Student: Which surface does the binder cover on this target, the transcriptional repressor SmtB from Desulfovibrionaceae?

Target: MSSDKGCCETHDPNQRAVEAVRLRCCSRETMSDLAAIFKLMGEPVRITILHALSIRDLCVCDLAELLGMSHSAVSHQLRLLRTARMVRFEKQGRKAIYSLNDRHVETIMQTALAHMQGDGCPPEKDI

Starting binder: LPIFRRYRRKLRRALRRTRRPLVRRILEAYLSYVEEMEADPEADPEEIRRSLREIDSFIELFVN

Co-folded model of the target and the binder:
């Protein structure tokens, strides 16, 4: 009865459950930093870059072509993503080849897409 | 230009108000962007406007 609107009819918390959760929660500072990471990811251009890199490692030129953006605009986006440790690069000659930073980022992208679309495309990485 | 000076000042103030390393690194990336765009006469005005709005939103959410 009280849950048919998604809320409680009265304030009557289960104090033992709340305390058990409180003891295991990360700090407010940690949650704020996590929110900052999600804020950076939640911009359409940056999420598109992450998705593209989940399919294949790409250089700045490739990303600029894909997105229809200037090299400098793409470089700025990549700098923000690098700062949040969402992407990394390796120099190969005169090119900087970008990839997702690690498996955690790959899993986040794959899981989010699957949640959104049911059978979303899993991230694939060239060997 | 006055807009770039305003955002440099805003970003430097934000850097003085937070000690969190991740937030500081992001603010420094924004400051570098503002400095680069001020020096680039061919920078796209739409990209600049979008980025300045992003800076405002970030400071409001994570610094204030």
């Amino acid at each position: 009865m009280s849950s048919d609107k998604g809320c409680c009819e009265t304030h009557d918390p289960n104090q033992r459950a709340v305390e058990a959760v409180r003891l295991r929660c990360c700090s407010r500072e940690t949650m704020s930093d996590l929110a900052a990471i999600f804020k950076l990811m939640g911009e359409p251009v940056r999420i598109t870059i992450l998705h593209a890199l989940s399919i294949r490692d790409l250089c700045v030129c490739d990303l600029a072509e894909l997105l229809g953006m200037s090299h400098s605009a793409v470089s700025h986006q990549l700098r923000l993503l690098r700062t949040a440790r969402m992407v990394r690069f390796e120099k190969q000659g005169r090119k900087a080849i970008y990839s997702l930073n690690d498996r955690h980022v790959e899993t986040i992208m794959q899981t989010a897409l699957a949640h959104m679309q049911g059978d979303g495309c899993p991230p694939e990485k060239d060997i | 230009l006055p807009i770039f000076r305003r955002y440099r000042r805003k970003l430097r103030r934000a850097l003085r108000r937070t000690r969190r390393p991740l937030v500081r690194r992001i603010l420094e990336a924004y400051l570098s962007y503002v400095e680069e765009m001020e020096a680039d006469p061919e920078a796209d005005p739409e990209e600049i406007r979008r980025s300045l709005r992003e800076i405002d939103s970030f400071i409001e959410l994570f610094v204030n």

Tutor: A mostly helical face, met chiefly by the binder's second and third helices. The target offers nonpolar Ala36, Ile37, Leu40 and Leu80 alongside charged Asp33, Lys39, Arg46 and Arg79. All structures and binding outcomes here are predictions, with no measurements behind them.

Student: What happens with R25N, E54A and F62I together?

Tutor: This variant is predicted to bind much more weakly than the start. Binder Glu54 loses the charge that paired with target Arg46, and Phe62 the ring that lay against target Ala35, Ala36 and Lys39. With no reliable pose, no single substitution can be blamed.

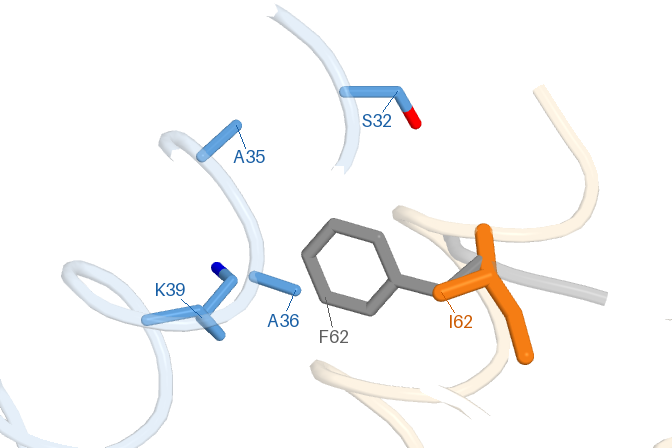
F62I near Ala35, Ala36 and Lys39, with the old side chain gray, the new one orange and target residues blue. Only one of the repeated predictions is pictured each time, with dashes for its possible hydrogen bonds; the text follows the consensus of the predictions, so the two can differ.

Student: And R25K, E54P and F58L?

Tutor: Predicted binding is greatly reduced, and the pose is uncertain. Proline removes the acid at 54 and may distort the third helix, while leucine replaces a ring that touched target Ala36. Either could contribute.

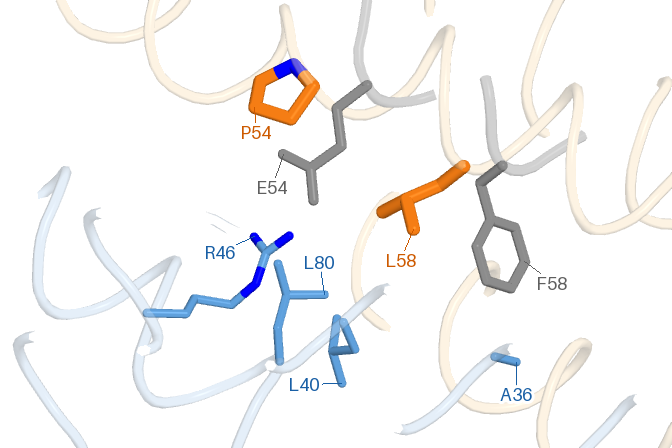
E54P and F58L with target Ala36, Leu40, Arg46 and Leu80.

Student: What about E47Y?

Tutor: Predicted binding is essentially unchanged. Tyrosine keeps glutamate's contact with target Ala73, reaches Met69 and hydrogen-bonds to Gln77. The added contacts bring no clear benefit, so the start remains the current lead.

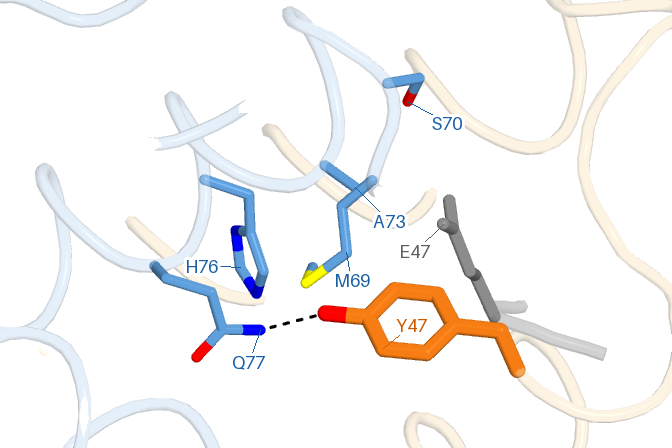
E47Y with target Met69, Ala73 and Gln77.

Student: And L61I?

Tutor: It makes no real difference to predicted binding. Both isomers rest against target Lys39, which seems indifferent to their branching.

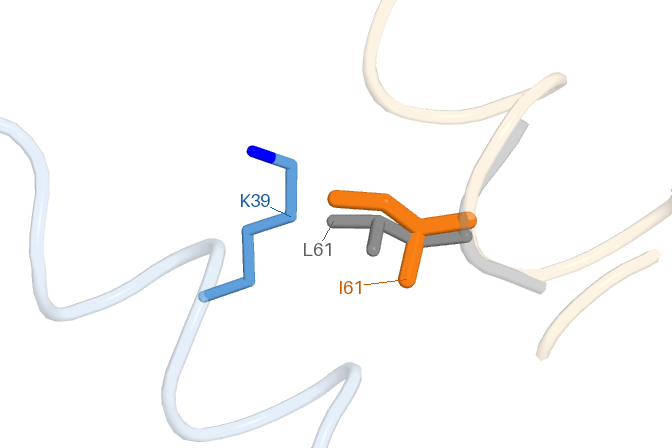
L61I beside target Lys39.

Student: How do L22F, S32T and L61F fare?

Tutor: Predicted binding stays about level. Binder Phe22 adds target Ala36 and Ala84 to leucine's partners, Asp33 and Ile37. Binder Thr32 touches target Arg79 without serine's hydrogen bond, and Phe61 still meets Lys39. Gains and losses may cancel, and none is kept.

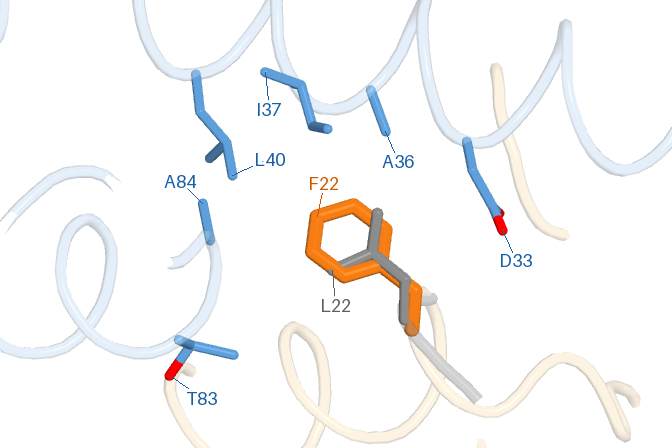
L22F with target Asp33, Ala36, Ile37 and Ala84.

Student: What about R20H, S32Y and E54Q?

Tutor: The variant is predicted to bind more weakly, and no pose can be trusted. The substitutions alter three polar links: binder Arg20 to target Ser32 and Asp33, binder Ser32 to target Arg79, and binder Glu54 to target Arg46. Their effects cannot be separated.

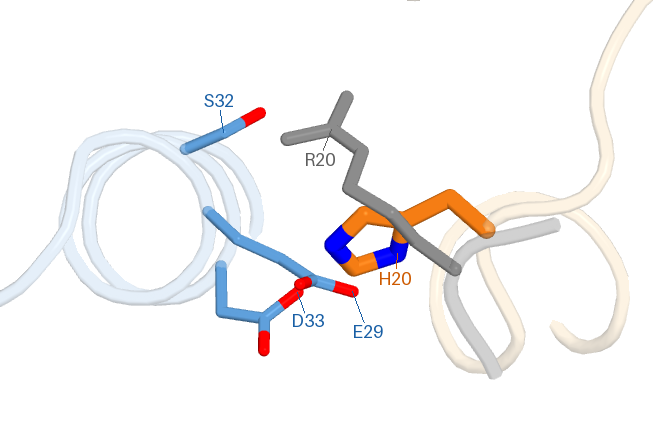
R20H near target Glu29, Ser32 and Asp33.

Student: And E54D alone?

Tutor: Predicted binding is improved, making this the current lead. Glutamate formed a salt bridge with target Arg46, whereas aspartate bridges to both Arg46 and Lys39. The shorter acid probably sits better between the two positive charges. Binder Glu47 also gains hydrogen bonds to target Ser70, and binder Tyr30 meets target His76.

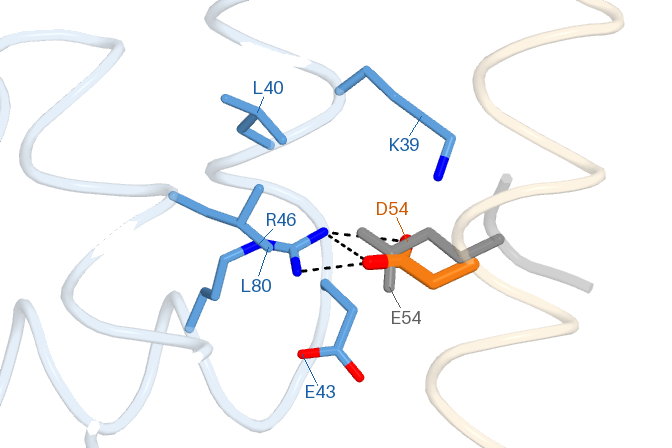
E54D with target Lys39 and Arg46.

Student: What does L22A do on that background?

Tutor: It is predicted to bind far more weakly. Alanine still touches target Asp33 but no longer reaches Ile37, and contacts shift elsewhere along the second helix. Since the variant containing Phe22 held level, this position seems to need nonpolar bulk.

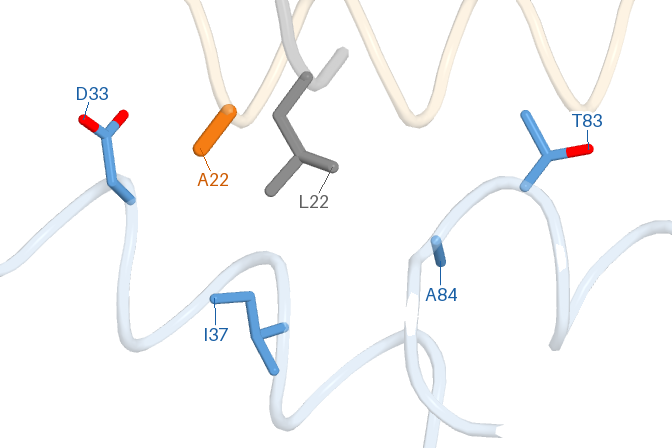
L22A with target Asp33 and Ile37.

Student: How about E36M, E47I and S57P?

Tutor: Predicted binding is sharply reduced, with no dependable pose. Isoleucine cannot make Glu47's side-chain hydrogen bonds to target Ser70. Proline cannot replace Ser57's bond to target Lys39 and may kink the third helix. These are only possible causes.

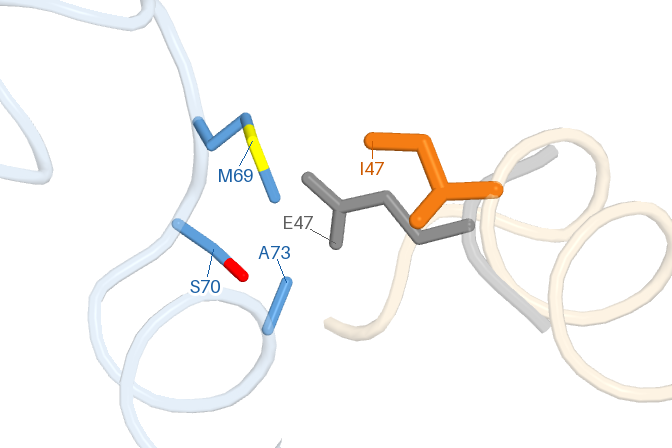
E47I with target Met69, Ser70 and Ala73.

Student: And E36M by itself?

Tutor: Predicted binding hardly moves, so it is not kept. Glutamate only grazed target Arg79 in the current lead, and methionine lies against Ser72 instead. The previous loss therefore probably involved E47I, S57P or the combination.

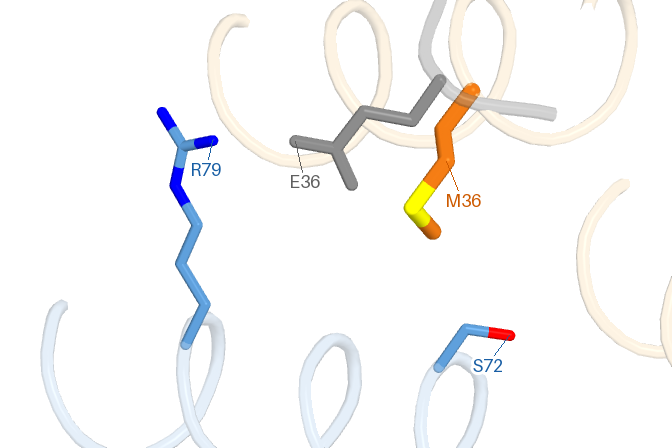
E36M with target Ser72 and Arg79.

Student: What about V23F?

Tutor: This variant is predicted to bind more tightly and becomes the current lead, keeping Asp54. Valine scarcely reached target Asp33, while phenylalanine lies against target Ser32 and Ala36. Their small side chains plausibly leave room for a broad ring. Binder Glu36 also gains a hydrogen bond to target Ser72.

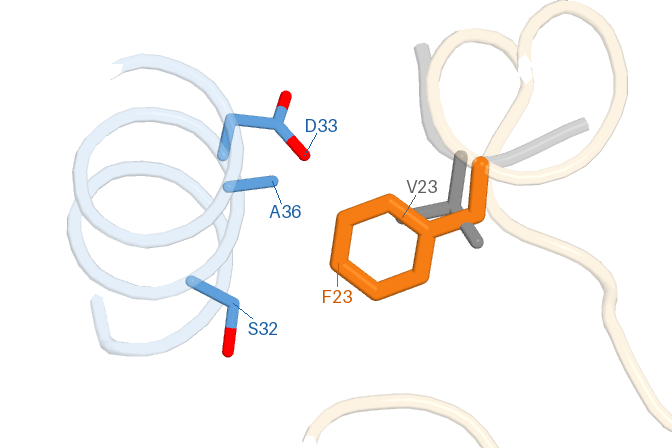
V23F with target Ser32, Asp33 and Ala36.

Student: And F23Q at that same position?

Tutor: Predicted binding is much reduced. Glutamine hydrogen-bonds to target Ser32 and Asp33 but gives up the ring's packing, and binder Ser32 loses its bond to target Arg79. Nonpolar coverage appears more valuable here than hydrogen bonds, which must compete with water.

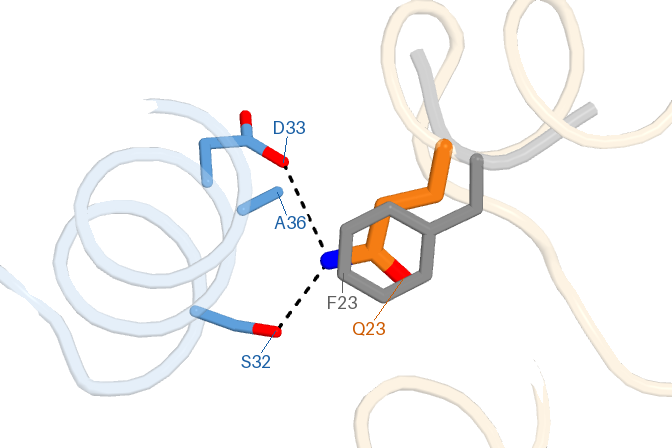
F23Q with target Ser32, Asp33 and Ala36.

Student: What does R20Q do?

Tutor: It leaves predicted binding about the same, and arginine stays. In this binder loop, glutamine still touches target Glu29, though without the backbone hydrogen bond, and swaps the salt bridge to Asp33 for a hydrogen bond. A positive charge seems dispensable here.

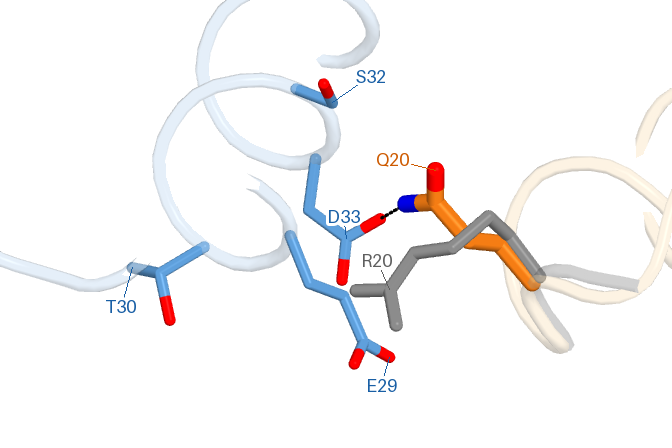
R20Q with target Glu29 and Asp33.

Student: How does F62S fare?

Tutor: The variant is predicted to bind more weakly. The ring covered target Ala35, Ala36 and Lys39, while serine makes no lasting contact. Binder Phe58 and Leu61 pick up contacts with that alanine patch, but apparently cannot compensate.

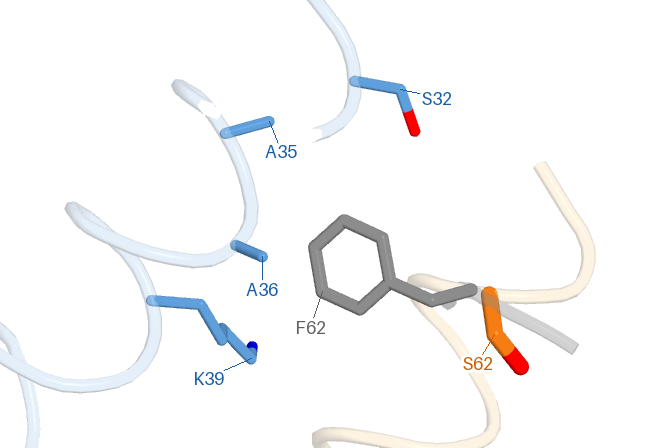
F62S with target Ala35, Ala36 and Lys39.

Student: And Y33Q?

Tutor: Predicted binding is reduced. Tyrosine lay against target Ala73 and His76. Glutamine touches and hydrogen-bonds to His76 but loses Ala73, and binder Tyr30 loses its own His76 contact. The ring may both cover this surface and support its neighbors.

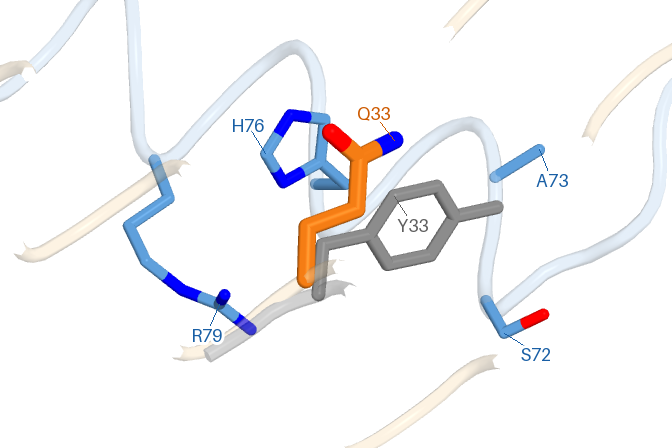
Y33Q with target Ala73 and His76.

Student: What about R25E, S51A and L61E?

Tutor: Together they improve predicted binding, and all are kept. Binder Glu61 retains leucine's packing on target Lys39 and adds a salt bridge. Glu25 touches target Thr83 as arginine did, and may better suit target Arg85, a like charge near Arg25 in the starting design. Ala51 gives up serine's faint contact with target His76. Better charge matching is plausible, but no substitution earns the credit alone.

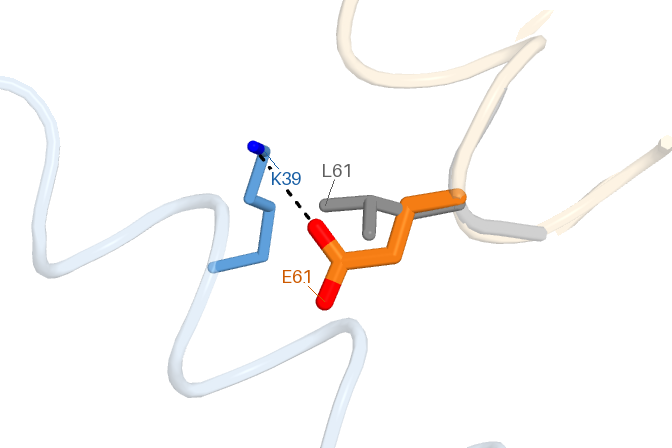
L61E beside target Lys39.

Student: Which design is best overall?

Tutor: That one, carrying V23F, R25E, S51A, E54D and L61E. Its modelled interface is confident, and it is predicted to bind much more tightly than the start.

Final binder: LPIFRRYRRKLRRALRRTRRPLFREILEAYLSYVEEMEADPEADPEEIRRALRDIDSFIEEFVN

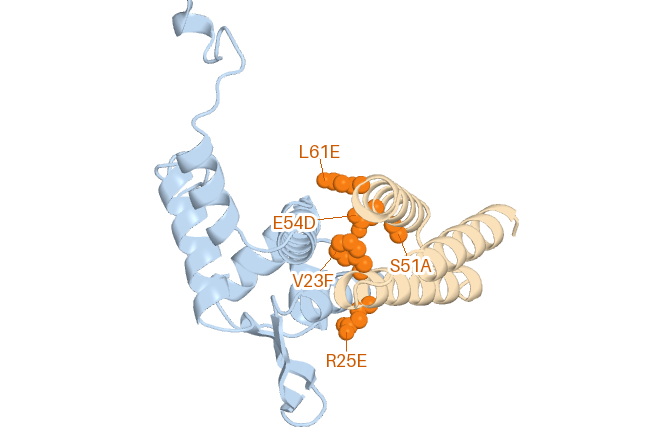
The final complex, with the target pale blue, the binder pale orange and side chains that differ from the start as orange spheres.

Student: So what does this target want from a binder?

Tutor: The predictions favor large nonpolar side chains on its small helical residues: binder Phe23 over target Ser32 and Ala36, and Phe62 over Ala35, Ala36 and Lys39. They also favor bulk at binder position 22 and an aromatic ring at 33, against target Ala73 and His76. Binder Ile26 and Tyr30 cover target Leu40 and Leu80, though neither was varied.

Acids appear to suit target Lys39 and Arg46. The clearest case is aspartate at binder position 54, with glutamate at 61 supported only in combination. Binder positions 20, 36 and 47 each tolerate a quite different side chain, and extra contacts there need not help.

The predictions argue against shrinking binder position 22 or trading the rings at 23, 33 and 62 for polar side chains, even ones that form hydrogen bonds. Proline in the third helix and loss of the acid at 54 also look risky, although both appeared only alongside other substitutions.